The target is a DEAD/DEAH box helicase.

Target sequence: MNTPYPVQLAGEELWLLPEKAIYWPAQQALLIADVHFGKAAAYRSLGQPVPQGTTTQNIAVLDALLSALPCRQLIFLGDFLHGPGSHAVATLAALSQWRARHAGIDMTLIRGNHDKRAGDPPAALNICVVPEPVLLGPFALQHEPTPHPGRHVLAGHVHPVYRLHGKGRQSLRLACFRMGEDVSLLPAFGAFTGGYQVSLDDNSRIFVIGDNEIWPVNL

Starting binder: SRERRRLERLQEEALDAFLEALLYAQRLRERRRRSGRPIPEADRRRLERMLAYARERYREVRRELARQ

Backbone model:
């Protein structure tokens, strides 16, 4: 496990993880967004190059996190399965084996208002599927980043990226956490080719992920 | 203020050092992909040194922030 980056948000200490997750120590909860299990299987079925972040690789990262952190609950912020093609036998077998290794952890998927049932985990995985929002302490846990009065929203969905600029016109697009005034965004846990480029404003903080490290863009 | 501008320059220098390390890492991964060979130990050590330098610049930012 890589070095966490602790932050204060809504009166709580949260750990931003280079593994594209948030750990909440007070609740012993691991939060991850947009895993998209089965994405590699869908690409292989179409004869396309397999992207980074295969189901096996994502499971290995989760195993490492769940072994390193005292975790009582794992919460998925939407987009558990990539889509109908993600139900390949090998994908479901790998997920079933993974779930059995972590039988003692409570697992929940929080569905956004527009999420499809085809993206839900099979019932055999014993993952509780609930609609957003889920209110926990000062937070509203959601897939979609819609403001929720009286709570700070933690969400995914948009796959935030930030373009870090250096000298000599060099730049890189990096996955990031964005902590706004009322809504904070998690990076997508799973591999993707797109993402929504976020910008910095006076009431936000951006934390980029590169080479297994987290760096604040602003102070 | 003068102090705030100094802090901003230190932060900018730390981020630039970090970006330089990431760009170097990206080049190493591309060469590995093309060649099929593992990254040479000398190149891996250079990357480690670049990251260590960036981390020290960031520690300087944090120390300066604590003083203000």
């Amino acid at each position: 496990m890589n070095t966490p980056y602790p932050v204060q948000l809504a009166g709580e200490e949260l750990w931003l993880l280079p593994e594209k997750a948030i750990y909440w120590p007070a609740q012993q909860a691991l939060l991850i967004a947009d895993v998209h299990f089965g994405k590699a299987a869908a690409y292989r079925s179409l004869g396309q190059p397999v992207p980074q972040g295969t189901t096996t690789q994502n499971i290995a990262v989760l195993d490492a996190l769940l072994s390193a952190l005292p975790c009582r609950q794992l919460i998925f912020l939407g987009d558990f399965l990539h889509g109908p093609g993600s139900h390949a036998v090998a994908t479901l077998a790998a997920l079933s084996q993974w779930r059995a290794r972590h039988a003692g952890i409570d697992m929940t998927l929080i569905r956004g208002n527009h999420d499809k049932r085809a993206g839900d985990p099979p019932a055999a995985l014993n993952i509780c599927v609930v609609p957003e929002p889920v209110l926990l302490g000062p937070f509203a846990l959601q897939h979609e980043p819609t403001p929720h009065p009286g709570r700070h929203v933690l969400a995914g969905h948009v796959h935030p990226v930030y373009r870090l600029h250096g000298k000599g016109r060099q730049s890189l697009r990096l996955a990031c956490f964005r902590m706004g005034e009322d809504v904070s965004l998690l990076p997508a846990f799973g591999a993707f080719t797109g993402g929504y480029q976020v910008s910095l404003d006076d009431n936000s903080r951006i934390f980029v992920i590169g080479d297994n490290e987290i760096w604040p863009v602003n102070l | 203020s003068r102090e705030r501008r100094r802090l901003e320059r230190l932060q900018e220098e730390a981020l630039d050092a970090f970006l330089e390390a990431l760009l170097y890492a990206q080049r190493l991964r591309e060469r590995r992909r093309r060649s099929g060979r593992p990254i040479p130990e000398a190149d891996r050590r250079r990357l480690e040194r670049m990251l260590a330098y960036a981390r020290e610049r960031y520690r300087e930012v944090r120390r300066e922030l604590a003083r203000q």

All structures here are predicted, and the binding outcomes are computed from them rather than measured.

## Trial 1

Q: Is the binder predicted to lose affinity with Leu19Phe/Leu23Gly, both in its first helix?

A: Yes, and the starting design stays. Phe19 keeps leucine's contacts with target Leu164, His165 and Leu172 and adds Gly166, Gln170 and Ser171. But Gly23 gives up packing on target Gln170, and glycine tends to destabilize helices, which may outweigh the ring's wider reach.

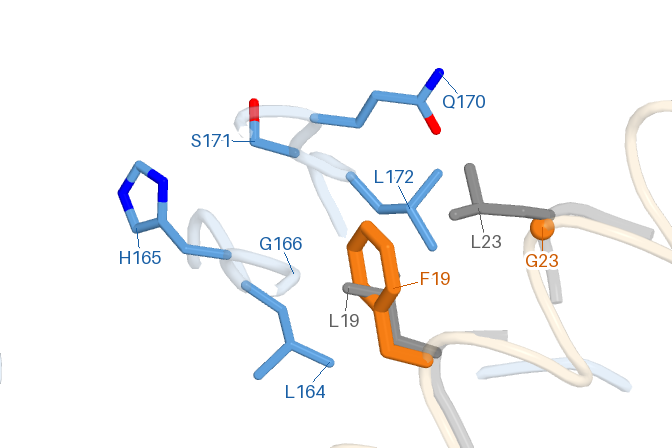
Leu19Phe/Leu23Gly beside target Leu164, His165, Gln170 and Leu172, with old side chains gray, new ones orange and target residues blue. Each close-up shows one of several predicted models, with close polar atoms joined by dashes; the discussion ignores those that don't recur across predictions.

## Trial 2

Q: Weaker or stronger: the binder with Ala14Gln/Leu47Ile?

A: Weaker, by prediction, so neither is kept. Gln14 packs against target Trp215, which alanine only grazed, while position 47, in the second helix, still just brushes target Asp211. These contacts do not explain the loss.

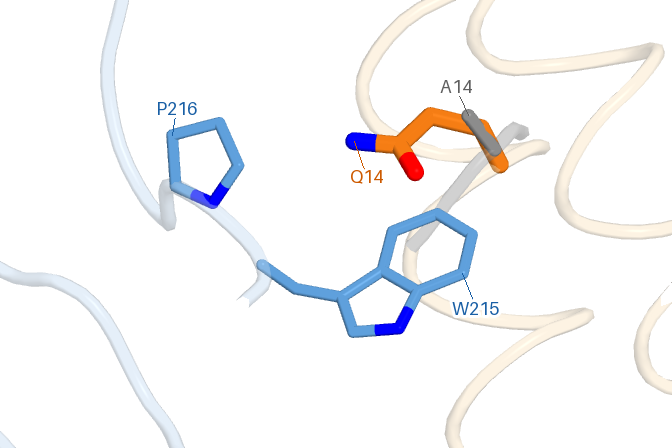
Ala14Gln with target Trp215 and Pro216.

## Trial 3

Q: Is Leu15Thr/Phe18Tyr a favourable change for binding?

A: Yes, it is predicted to be favourable, and both replacements carry forward. Thr15 trades packing on target Val217 for packing on Leu164 and a hydrogen bond to Trp215. Tyr18 retains contact with target Gly210 and Trp215, adds Leu164, and hydrogen-bonds to the Gly210 backbone. Both new hydroxyls apparently find partners, though we cannot divide the credit.

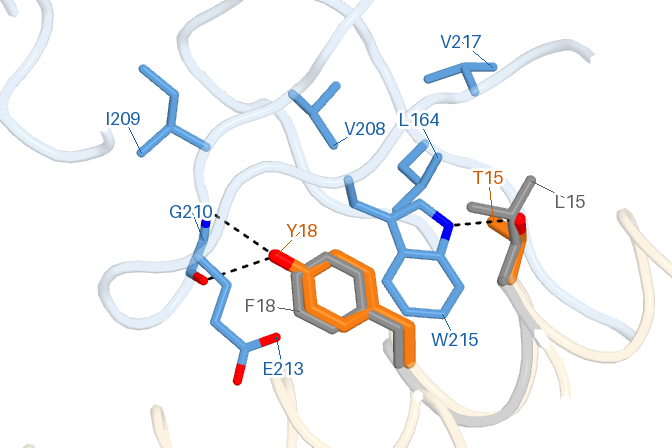
Leu15Thr/Phe18Tyr with target Leu164, Gly210, Trp215 and Val217.

## Trial 4

Q: Following Leu22His/Arg29Lys, how does the binder compare with the best design so far?

A: It is predicted to bind far worse, and both are dropped. No reliable bound arrangement emerges. Leu22 had packed against target Leu172, Leu174, Gly210 and Asp211, and Arg29 formed a salt bridge with Asp211. Lysine keeps the charge, so polar histidine on a largely hydrophobic patch is the likelier suspect.

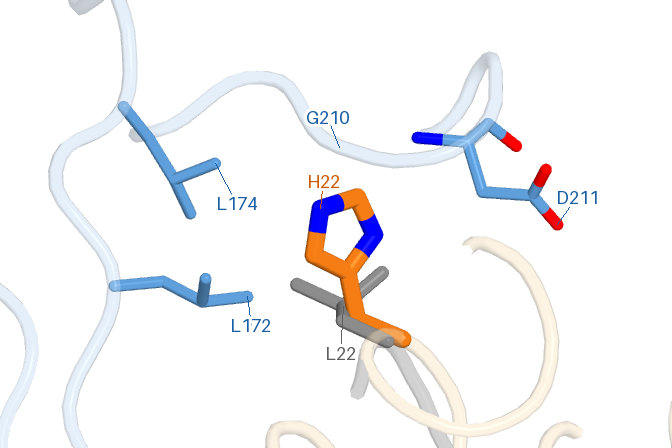
Leu22His with target Leu172, Leu174, Gly210 and Asp211.

## Trial 5

Q: Does Leu19Asn/Leu23Met cost the binder predicted affinity?

A: Yes, a great deal, and the pair is discarded. Small, polar Asn19 only skims target Leu164 and His165. The binder shifts, Met23 takes over much of the surface that position 19 covered, and binder Gln11 loses its hydrogen bond to the target's Pro216 backbone. Position 19 seems to need hydrophobic bulk.

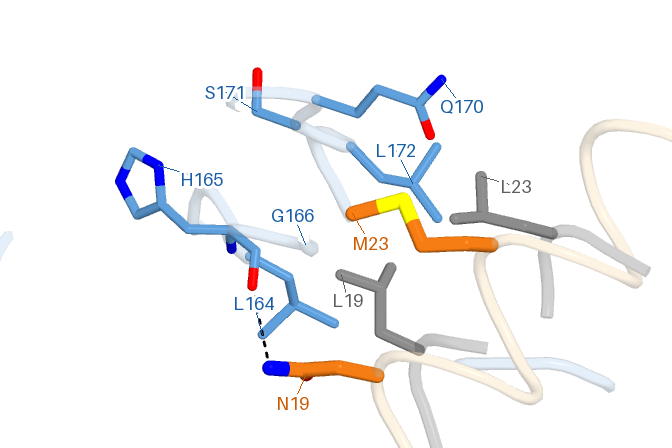
Leu19Asn/Leu23Met with target Leu164, His165, Ser171 and Leu172.

## Trial 6

Q: Weaker or stronger: the binder with Tyr18Val/Leu22Phe?

A: Predicted weaker, so we keep neither. Val18 touches only target Trp215, losing Leu164 and the hydrogen bond to Gly210. Phe22 exchanges target Leu172 for Trp215. Valine may be too short, and the ring at 22 apparently does not compensate.

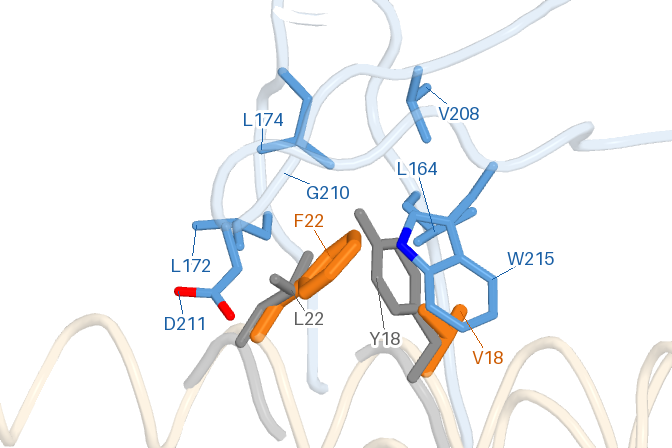
Tyr18Val/Leu22Phe with target Leu164, Leu172, Gly210 and Trp215.

## Trial 7

Q: Would Leu22Val/Tyr58Phe be favourable for binding?

A: No, the prediction is strongly unfavourable, and both are set aside. Val22 still meets target Leu172 and Gly210 but falls short of Leu174 and Asp211. In the second helix, Phe58 preserves packing on target Trp215 and Pro216 but lacks the hydroxyl that bonded to target Tyr5. Either loss could matter.

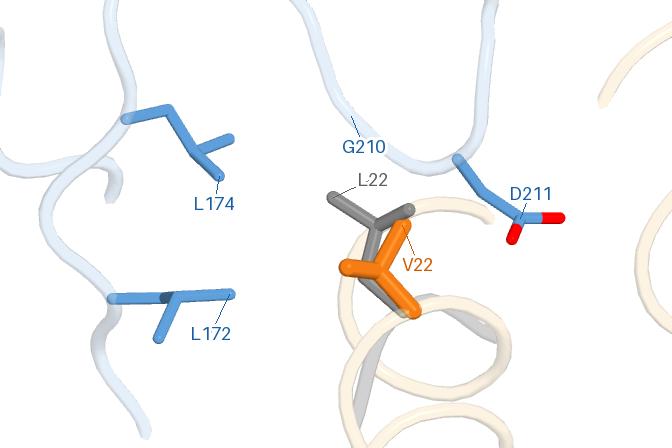
Leu22Val with target Leu172, Leu174, Gly210 and Asp211.

## Trial 8

Q: After Thr15Leu/Leu51Tyr, how does binding compare with the best design so far?

A: Modelled binding is worse, so Thr15 and Leu51 remain. Leu15 packs on target Leu164, Trp215 and Val217 but cannot make threonine's hydrogen bond, and binder Tyr18 loses touch with Leu164. Tyr51 gains a hydrogen bond to target Asp211, which is not enough to rescue the pair.

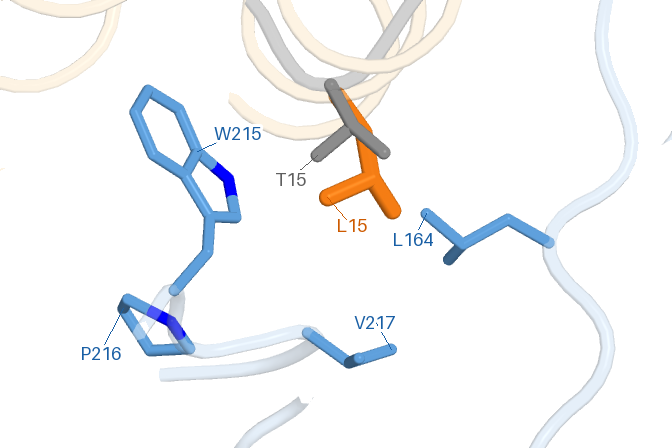
Thr15Leu with target Leu164, Trp215 and Val217.

## Trial 9

Q: Is the Glu20Tyr/Gln26Glu variant expected to lose affinity?

A: No, predicted affinity is about preserved, and the best design so far stays. Glu20 only brushed target Gln170, and Tyr20 finds no consistent partner. Position 26 grazes target Leu172 before and after. Both sit at the fringe, which probably explains the tolerance.

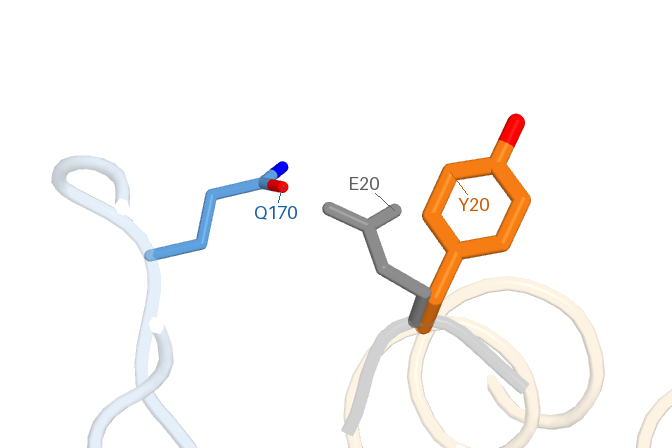
Glu20Tyr with target Gln170.

## Trial 10

Q: Weaker or stronger: the binder with Thr15Leu/Leu19Phe?

A: Weaker in the model, and neither is adopted. Phe19 again spreads over the target strands around His165 and Leu172. However, Leu15 forfeits the hydrogen bond to target Trp215, and binder Ala14 and Tyr18 lose packing, as in trial 8. That recurrence casts suspicion on Leu15.

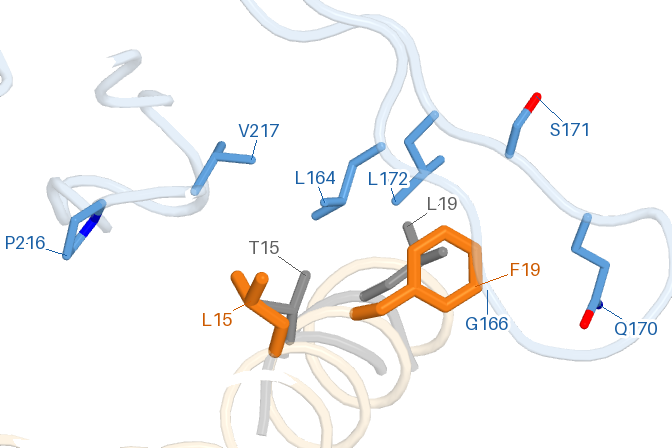
Thr15Leu/Leu19Phe with target Leu164, Gln170, Leu172 and Val217.

## Trial 11

Q: Does Gln11Asp/Thr15Leu favour binding?

A: No, it is computed to be very unfavourable, and both are rejected. Asp11 still touches target Leu219 but loses the hydrogen bond to the Pro216 backbone; aspartate is shorter than glutamine and cannot donate to a carbonyl. Leu15 contacts only target Trp215, without a hydrogen bond, so both positions give up a polar anchor.

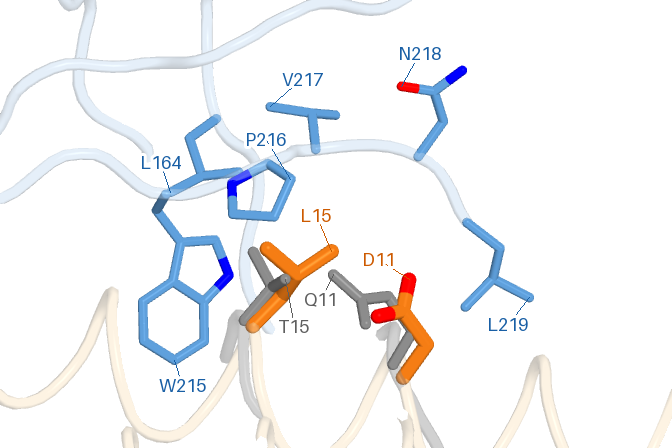
Gln11Asp/Thr15Leu with target Trp215, Pro216 and Leu219.

## Trial 12

Q: With Leu7Tyr/Leu22Gln, how does the binder compare with the best design so far?

A: Its predicted binding is much worse, so both leucines stay. Leu7 hardly touched target Leu219, and Tyr7 makes no lasting contact. Gln22 hydrogen-bonds to the backbone of target Gly210 and Asp211 but abandons Leu172 and Leu174, while binder Gln11 loses its contacts. The new bonds seem a poor trade for hydrophobic packing.

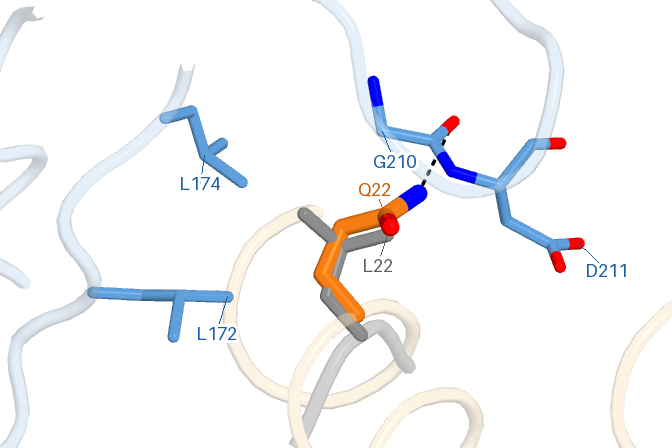
Leu22Gln with target Leu172, Leu174, Gly210 and Asp211.

## Trial 13

Q: Does predicted affinity fall with Tyr18Leu/Leu19Phe?

A: No, it rises, and this becomes the best design so far. Leu18 gives up target Gly210 but holds Leu164 and Trp215, while Phe19 adds target Leu164 and Gly166 to leucine's contacts. Binder Leu51 and Arg55 now pack on Trp215, and Gln11 switches a backbone hydrogen bond from target Pro216 to Leu219. Phe19's earlier setbacks may reflect its companion replacements, though no trial isolates it.

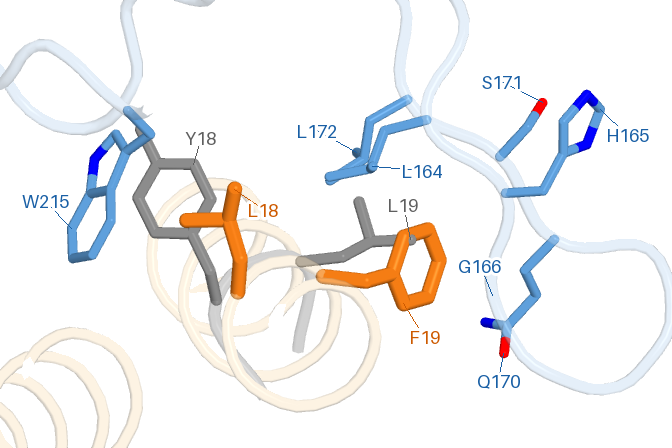
Tyr18Leu/Leu19Phe with target Leu164, Gly166, Leu172 and Trp215.

## Trial 14

Q: Weaker or stronger: the binder with Leu18Pro/Leu22Tyr?

A: Much weaker, by prediction, and neither is retained. The model finds no dependable placement for the binder. Leu18 had covered target Leu164 and Trp215, and Leu22 rested on Gly210. Proline breaks a helix's backbone hydrogen bonding, and tyrosine may be too bulky at 22.

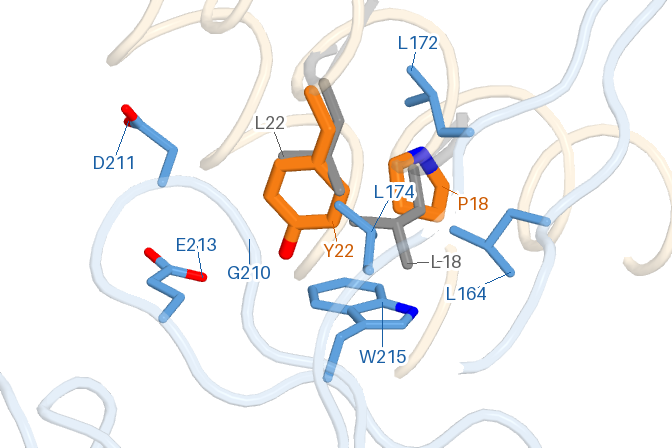
Leu18Pro/Leu22Tyr with target Leu164, Gly210 and Trp215.

## Trial 15

Q: Is Arg55Glu/Tyr58His, in the second helix, favourable for binding?

A: No, it is predicted to be highly unfavourable, so the pair goes. Arg55 formed a salt bridge with target Glu213, whereas Glu55 puts like charges together, presumably repelling it. His58 keeps target Trp215 but loses tyrosine's packing and backbone hydrogen bond at Pro216.

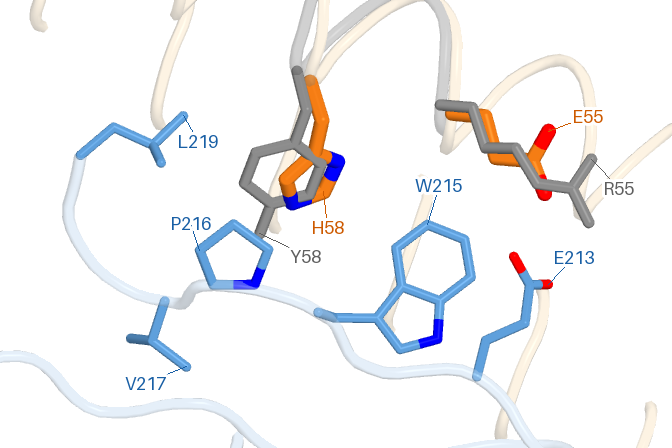
Arg55Glu/Tyr58His with target Glu213, Trp215 and Pro216.

## Trial 16

Q: Following Leu18Ser/Phe19Tyr, how does the binder compare with the best design so far?

A: It is expected to bind worse, and both are dropped. Ser18 touches target Trp215 but no longer reaches Leu164. Tyr19 gains a hydrogen bond to the target's Gln170 backbone while losing Ser171 and Leu172. Again, lost packing appears to outweigh a polar gain.

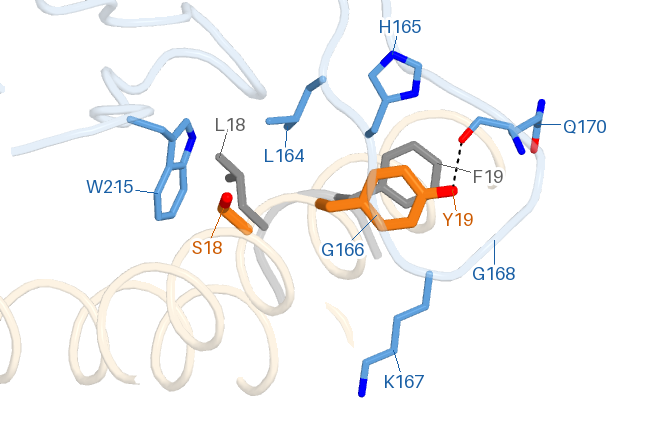
Leu18Ser/Phe19Tyr with target Leu164, His165, Gln170 and Trp215.

## What this target wants

The best design overall comes from trial 13. It differs from the start by Leu15Thr/Phe18Leu/Leu19Phe and is predicted to bind far better, with a confidently modelled interface.

Final binder: SRERRRLERLQEEATDALFEALLYAQRLRERRRRSGRPIPEADRRRLERMLAYARERYREVRRELARQ

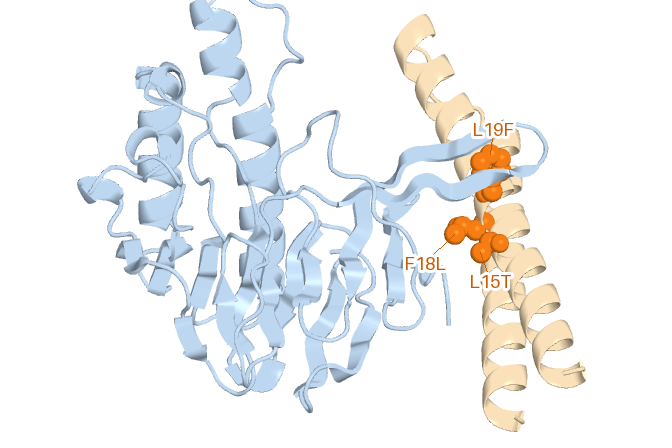
The final complex, with the target pale blue, the binder pale orange and side chains that differ from the start as orange spheres.

Since replacements came in pairs, preferences at single positions are inferences. In the binder's first helix, the predictions favor a hydrophobic center: Leu18 against target Leu164 and Trp215, Phe19 across the strands bearing His165 and Leu172, and Leu22 on Gly210. Every variant replacing Leu22 fares worse. Leu23 adds packing on target Leu172, Gln11 hydrogen-bonds to the target backbone at Val217 and Leu219, and Arg29 pairs with target Asp211. Threonine is favored over leucine at 15, although it makes no clear contact in the final model.

In the second helix, the predictions favor a positive Arg55 opposite target Glu213 and an aromatic, hydrogen-bonding Tyr58 at target Trp215 and Pro216. Binder Leu51 and Ala54 also pack on Trp215, while Val61, Arg62 and Leu65 cover target Leu219.

The predictions argue against small or strongly polar side chains at binder positions 18, 19 and 22, glycine or proline within the first helix, negative charge at 11 or 55, and giving up hydrophobic packing to gain a hydrogen bond.